# Reading a nanobody's interface with Rof

A leucine on a β-strand, touched by both CDR2 and CDR3 of the starting nanobody, marks this site on Rof, a transcriptional antiterminator from a Gammaproteobacteria bacterium. Every structure and change in binding described here is computed, not measured.

Target sequence: MKKSGTPYHPIPCADYSRYECAIVQHQYLRLAWQDQQNFLQLHKVRPVDLLTRASEEFIIVLDEENHRHQVRLDYIRHCTILGNLCQ

Starting nanobody: QVQLVESGGGSVQAGGSLRLSCAASGSLSSLKITAWFRQAPGKGREGVAVILFGIAISDAVKGRFTISQDNAKNTLYLQMNSLKPEDTAMYYCAANSSLDIYGNLFSSSVYDYWGQGTQVTVSS

The predicted pose of the binder on its target:
């Protein structure tokens, strides 16, 4: 788990809108993010929600094993849309 | 397939710098994931830096190490600055060409192509 001292840096609005569109259009993403131990995770995921908590923004995704990940948006390192209804 | 050969290792005093090179026998630009790993005595291999789809991604050494790739020279580099004795290890370059590899990219199990390694020794 990352320590609470790490400040959130909001992402560009265009990237946020891309995630919103992916949720609405039921797209799959190839998503890379740095996890709580600072390892680089790469998964095929389905984004299901966006949420804000304590002024930090998160995406909720399900991987291919249906495991749920809550990823703070500024820790995302790469995103490719695999199903292309909202590009 | 691709063969990888590391060079540039050696002995250096703490606080020094080294640049490791990894020459590839196949096209390095066709590889989707390239990385540097290290293995200290008695420890497992751990990832120190990754290039994922052409984007360098930070390592566990707090920005002291920088990965880069020169496709014209078909070579992967690791610039190591502010070296500490705990950086003493065998350093390996690694790669994978498949987009179907998922999981922890700092884990050695993700990579199919490996070099033989180059030793880095940092003295006090």
């Amino acid at each position: 788990m990352k320590k609470s001292g790490t400040p959130y840096h909001p992402i560009p609005c265009a990237d946020y809108s891309r995630y919103e569109c992916a949720i609405v259009q039921h797209q799959y993403l190839r998503l890379a993010w740095q996890d709580q131990q600072n390892f680089l995770q790469l998964h095929k995921v389905r984004p299901v929600d966006l949420l804000t908590r304590a002024s930090e923004e998160f995406i909720i995704v399900l991987d291919e094993e249906n495991h749920r990940h809550q990823v703070r948006l500024d820790y995302i390192r790469h995103c490719t849309i695999l199903g292309n209804l909202c590009q | 397939q691709v063969q990888l050969v590391e060079s540039g290792g050696g002995s250096v005093q703490a606080g020094g710098s080294l640049r490791l090179s990894c020459a590839a026998s196949g096209s390095l630009s066709s590889l989707k994931i390239t990385a540097w790993f290290r293995q200290a005595p008695g420890k497992g291999r751990e990832g120190v830096a990754v290039i994922l789809f052409g984007i360098a991604i930070s390592d566990a050494v707090k920005g002291r190490f920088t990965i880069s790739q020169d496709n014209a020279k078909n070579t992967l580099y690791l610039q190591m600055n502010s070296l500490k004795p705990e950086d003493t290890a065998m350093y390996y370059c690694a790669a994978n060409s498949s987009l179907d590899i998922y999981g922890n990219l700092f884990s050695s199990s993700v990579y199919d192509y490996w070099g033989q390694g180059t030793q880095v020794t940092v003295s006090s």

That leucine is Rof Leu40. Numbering is sequential along each chain, without an antibody scheme. All replacements are in the nanobody, and each mutant is compared with the baseline, the best design so far.

## Isoleucine 101 to leucine, glycine 103 to tryptophan

What does added bulk do in CDR3?

Result: The mutant comes out behind in the prediction. Ile101 only grazes Rof Leu42, while Gly103 pairs with its backbone through a hydrogen bond. The mutant docks differently: Leu101 meets Rof Asp15, Ile76, Arg77 and His78, and Trp103 hydrogen-bonds to Rof Asp15 and lies against Arg18, Tyr19 and Cys79.

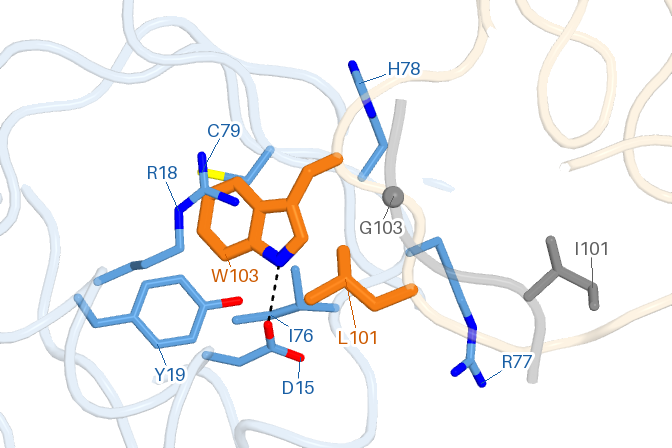
Isoleucine 101 to leucine and glycine 103 to tryptophan (old side chains gray, new orange) near Rof Asp15, Tyr19 and His78 (blue), with the old binder overlaid on the new pose. Throughout, dashed lines are the polar contacts of just the one model drawn; the discussion ignores those that don't recur across predictions.

## Asparagine 104 to isoleucine

Does a hydrophobic side chain suit this CDR3 position?

Result: Computed binding goes down sharply. Asn104 rests against Rof Phe39. Although isoleucine might seem a natural partner for that ring, the mutant has no reliable modelled placement.

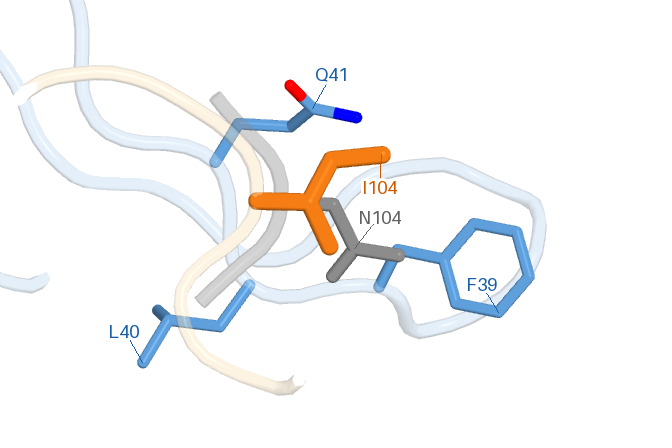
Asparagine 104 to isoleucine, with Rof Phe39, Leu40 and Gln41.

## Valine 50 to asparagine

How does an amide fare here in CDR2?

Result: The calculation strongly disfavors it. Val50 touches Rof Leu40, and with asparagine no dependable complex emerges, perhaps because a polar group poorly matches a leucine surface.

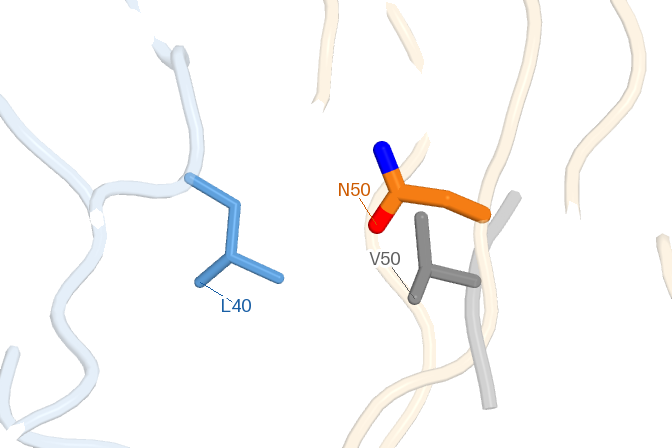
Valine 50 to asparagine, beside Rof Leu40.

## Leucine 99 to serine, phenylalanine 106 to tyrosine

What follows from introducing hydroxyls into CDR3?

Result: The pair is predicted to improve binding and enters the baseline. Leu99 leans on Rof Arg30, which serine only brushes, while Tyr106 keeps phenylalanine's contacts with Rof Phe39 and Leu40. More polar groups may suit partly exposed positions, but neither replacement can be credited alone.

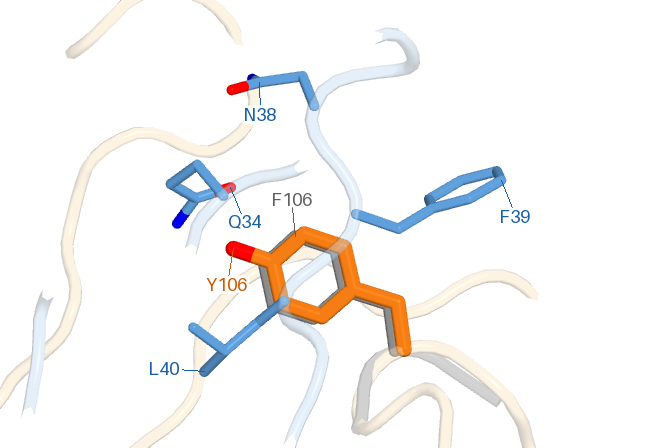
Phenylalanine 106 to tyrosine, with Rof Phe39 and Leu40.

## Tyrosine 102 to glutamine

What happens when this CDR3 ring becomes a flexible amide?

Result: Computed binding goes up, and the replacement is carried forward. Tyr102 lies against Rof Leu42, His43 and Lys44. Glutamine keeps the His43 contact and hydrogen-bonds to Rof Glu64 and the backbone of Lys44, which probably outweighs the lost packing.

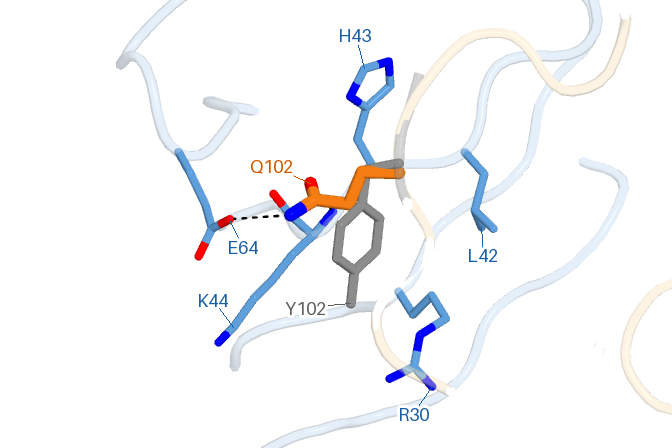
Tyrosine 102 to glutamine, with Rof His43, Lys44 and Glu64.

## Glycine 103 to leucine

How does CDR3 respond to a side chain here?

Result: The mutant scores far below the baseline. Gly103 bonds to the backbone of Rof Leu42, whereas the leucine version cannot be placed with confidence. Since the tryptophan mutant also loses the original pose, this pairing may need glycine's small size or flexibility.

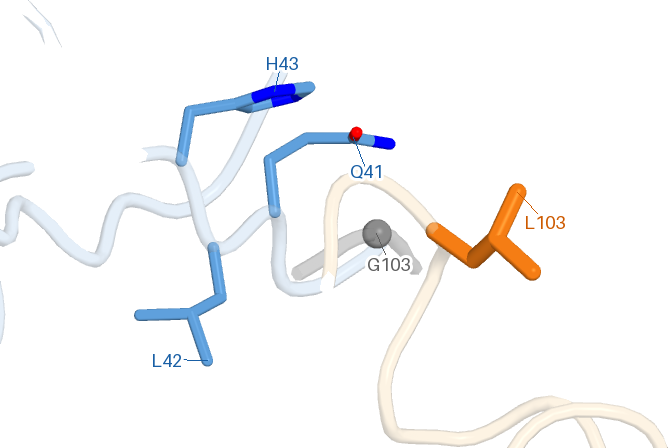
Glycine 103 to leucine, with Rof Gln41, Leu42 and His43.

## Isoleucine 101 to valine

Does trimming one carbon from this CDR3 residue matter?

Result: Predicted binding is essentially unchanged, so the baseline stays. Ile101 now packs against Rof Leu42, which valine hardly reaches. A new salt bridge between binder Asp100 and Rof Arg30 may compensate.

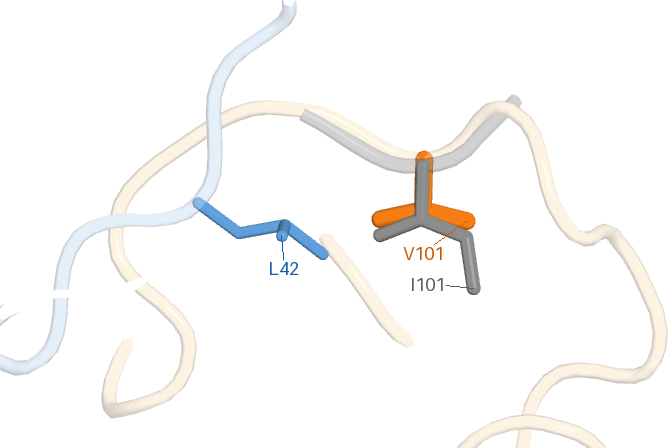
Isoleucine 101 to valine, beside Rof Leu42.

## Leucine 52 to aspartate

What does a negative charge do in CDR2?

Result: It is predicted to impair binding severely. Aspartate keeps leucine's contacts with Rof Leu42 and His78 and adds a hydrogen bond to the histidine, where binder Ile55 takes over from Phe53. Partly burying a charge likely costs more than that bond returns.

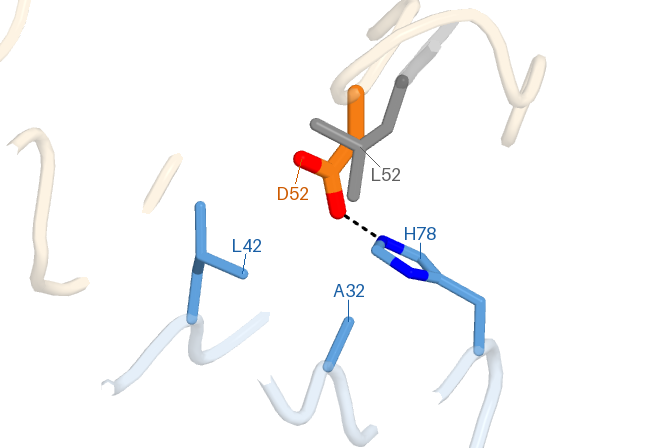
Leucine 52 to aspartate, with Rof Ala32, Leu42 and His78.

## Alanine 56 to tyrosine, serine 99 to leucine

How do larger residues in CDR2 and CDR3 fare together?

Result: The mutant scores about level with the baseline and is not kept. Unlike alanine, Tyr56 reaches Rof Leu40 and Arg77. Leu99 retains the backbone hydrogen bond that Ser99 now makes to Rof Arg30 and adds packing there.

Elsewhere, binder Asp59 bonds to Rof Asn38, binder Asp100 pairs with Rof Arg30, and binder Leu52 trades Rof His78 for Leu40. Binder Val50 and Phe53 lose Rof Leu40 and Arg30, respectively, so gains and losses may cancel.

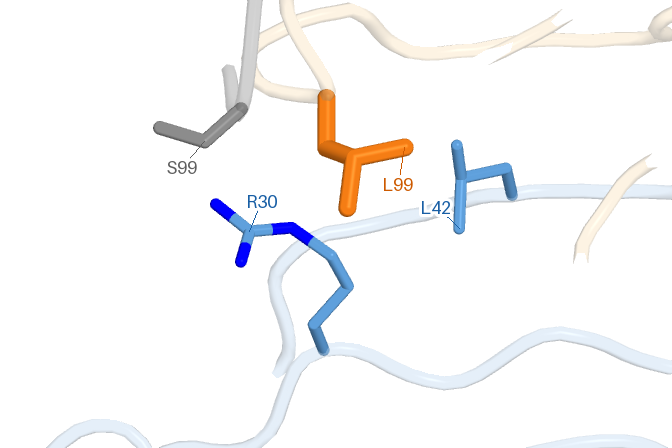
Serine 99 to leucine, with Rof Arg30 and Leu42.

## Asparagine 104 to threonine

Can another small polar residue serve in this part of CDR3?

Result: Threonine comes out far behind in the prediction. It keeps the contact with Rof Phe39 and gains a hydrogen bond to Rof Gln41, so the contacts do not explain the loss. Like isoleucine, it branches next to the backbone, which might strain the loop.

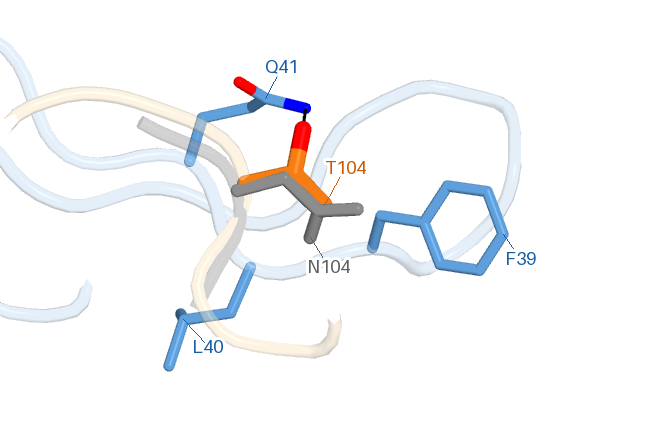
Asparagine 104 to threonine, with Rof Phe39 and Gln41.

## Glycine 103 to leucine, leucine 105 to asparagine

What if CDR3 gains one leucine and gives up another?

Result: The combination is heavily disfavored by the calculation. In the baseline, Gly103 and Leu105 pair with the backbone of Rof Leu42 and Leu40, respectively. The mutant finds no convincing pose, but glycine 103 to leucine does that alone, leaving asparagine's share unknown.

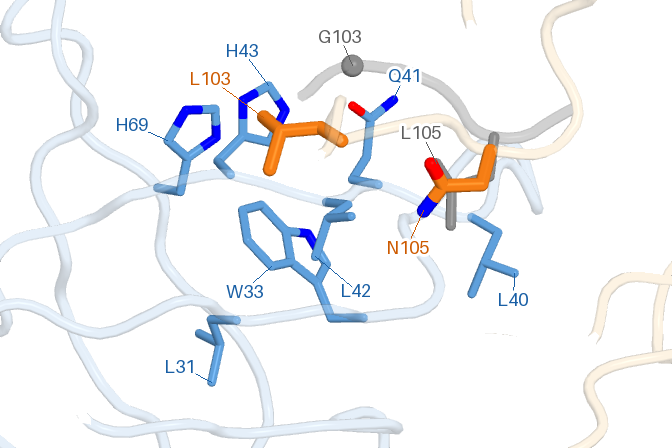
Glycine 103 to leucine and leucine 105 to asparagine, overlaid on the earlier pose near Rof Leu40 and Leu42.

## Isoleucine 57 to glutamine

Does polarity matter at this CDR2 position?

Result: Computed binding holds about steady, and the baseline keeps isoleucine. Glutamine still touches Rof Leu40 but not Arg77, and binder Leu52 loses Rof Leu42. Glutamine's methylene groups may supply enough of the nonpolar contact.

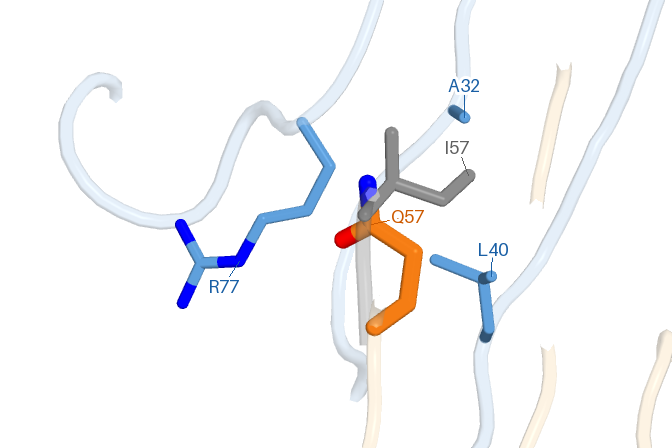
Isoleucine 57 to glutamine, with Rof Leu40 and Arg77.

## Leucine 52 to glutamine

How does an uncharged polar residue do here in CDR2?

Result: Computed binding falls steeply. Leucine touches both Rof Leu42 and His78, and glutamine only Leu42. Together with the aspartate mutant, this suggests that the position needs hydrophobicity and that neutrality is not enough.

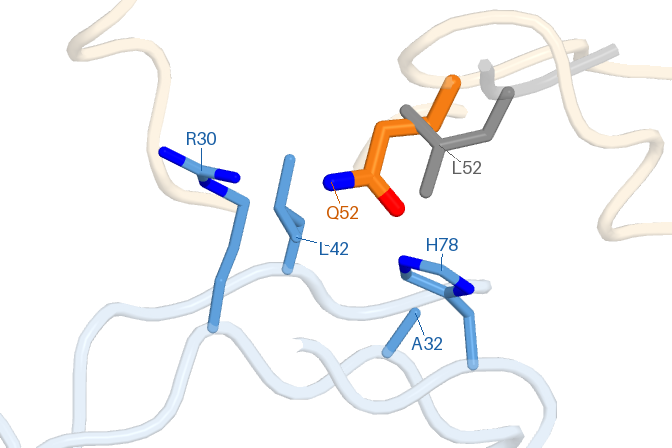
Leucine 52 to glutamine, with Rof Leu42 and His78.

## Leucine 105 to glutamate

What is the effect of an acid at this CDR3 position?

Result: The prediction puts it far behind. Leu105 bonds to the backbone of Rof Leu40 and nestles against Rof Leu40 and Leu42. Glutamate yields no trustworthy complex, plausibly because those leucines offer nothing to stabilize a charge.

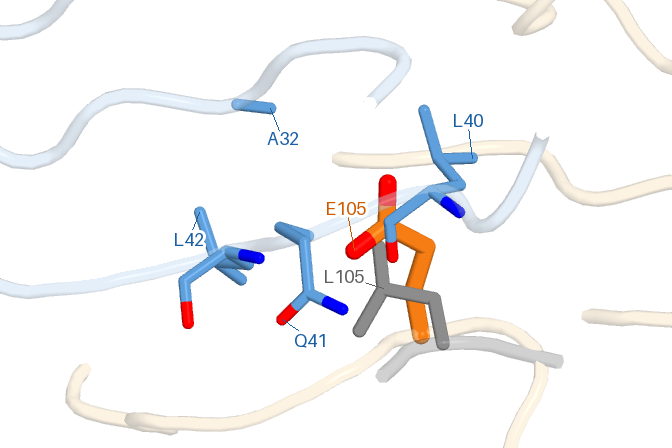
Leucine 105 to glutamate, overlaid on the earlier pose near Rof Leu40 and Leu42.

## Leucine 52 to asparagine, serine 58 to arginine

How do an amide and a positive charge combine in CDR2?

Result: The mutant scores below the baseline. Asn52 trades packing against Rof Leu42 and His78 for a hydrogen bond to His78. Ser58 only skims Rof Leu40, whereas Arg58 makes a backbone hydrogen bond to Rof Arg77. Binder Asp100 gains a salt bridge to Rof Lys44, and binder Ile55 replaces Phe53 against Rof His78. The new polar contacts apparently fall short of repaying the lost packing.

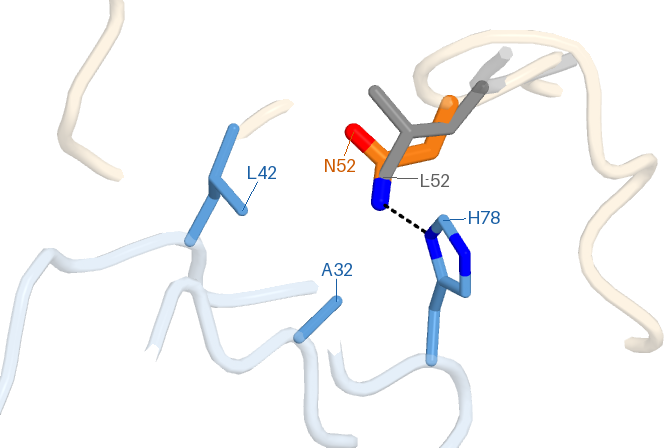
Leucine 52 to asparagine, with Rof Leu42 and His78.

## Serine 99 to leucine, asparagine 104 to isoleucine

What comes of making both CDR3 positions hydrophobic?

Result: The pair is predicted to impair binding greatly. The backbone bond from binder position 99 to Rof Arg30 persists, as does the contact from position 104 to Rof Phe39, so contacts give no explanation. Ile104 is the likelier cause, given its effect alone.

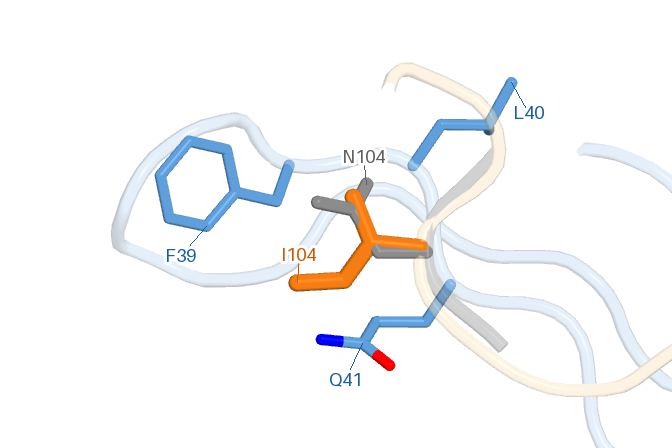
Asparagine 104 to isoleucine, with Rof Phe39, Leu40 and Gln41.

## Leucine 52 to aspartate, tyrosine 106 to phenylalanine

What if CDR2 gains a charge while CDR3 loses a hydroxyl?

Result: The calculation strongly disfavors this mutant. Leu52 touches Rof Leu42 and His78, and Tyr106 touches Rof Phe39 and Leu40, but the mutant's placement is uncertain. Aspartate, damaging alone, probably accounts for much of the loss.

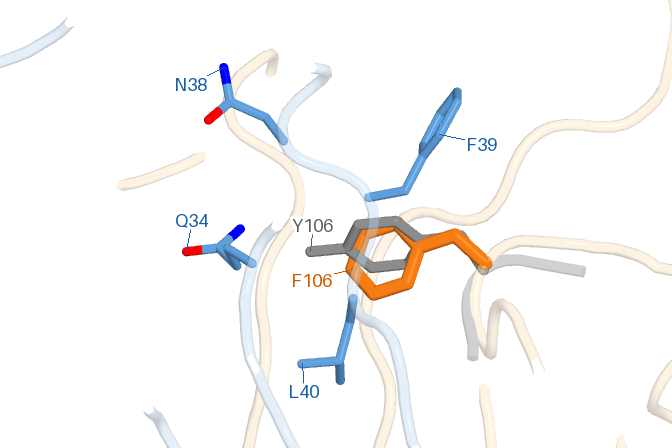
Tyrosine 106 to phenylalanine, with Rof Phe39 and Leu40.

## What Rof wants from a binder

The best design carries leucine 99 to serine, tyrosine 102 to glutamine and phenylalanine 106 to tyrosine. It comes out ahead of the start in the prediction, with moderate confidence in its modelled interface.

Final nanobody: QVQLVESGGGSVQAGGSLRLSCAASGSLSSLKITAWFRQAPGKGREGVAVILFGIAISDAVKGRFTISQDNAKNTLYLQMNSLKPEDTAMYYCAANSSSDIQGNLYSSSVYDYWGQGTQVTVSS

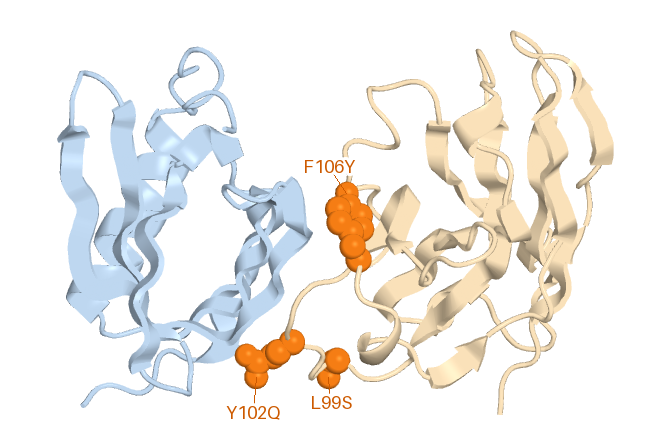
The final complex, with Rof pale blue, the nanobody pale orange and side chains that differ from the start as orange spheres.

The predictions favor a CDR3 that pairs its backbone with Rof Leu40 and Leu42, using glycine at binder position 103, asparagine at 104 and leucine at 105. Hydrophobic Val50 and Leu52 in CDR2 help cover the same leucines. Beside this patch, binder Gln102 is favored, hydrogen-bonding to Rof Lys44 and Glu64. Binder Ser99 and Tyr106 are favored as a pair, with the ring against Rof Phe39 and Leu40. Binder positions 57 and 101 tolerate glutamine and valine, respectively.

The predictions argue against bulk at binder position 103, β-branched residues at 104, and polar or charged residues at 50, 52 and 105. An extra hydrogen bond is no assurance of better computed binding when it comes with a change to this core.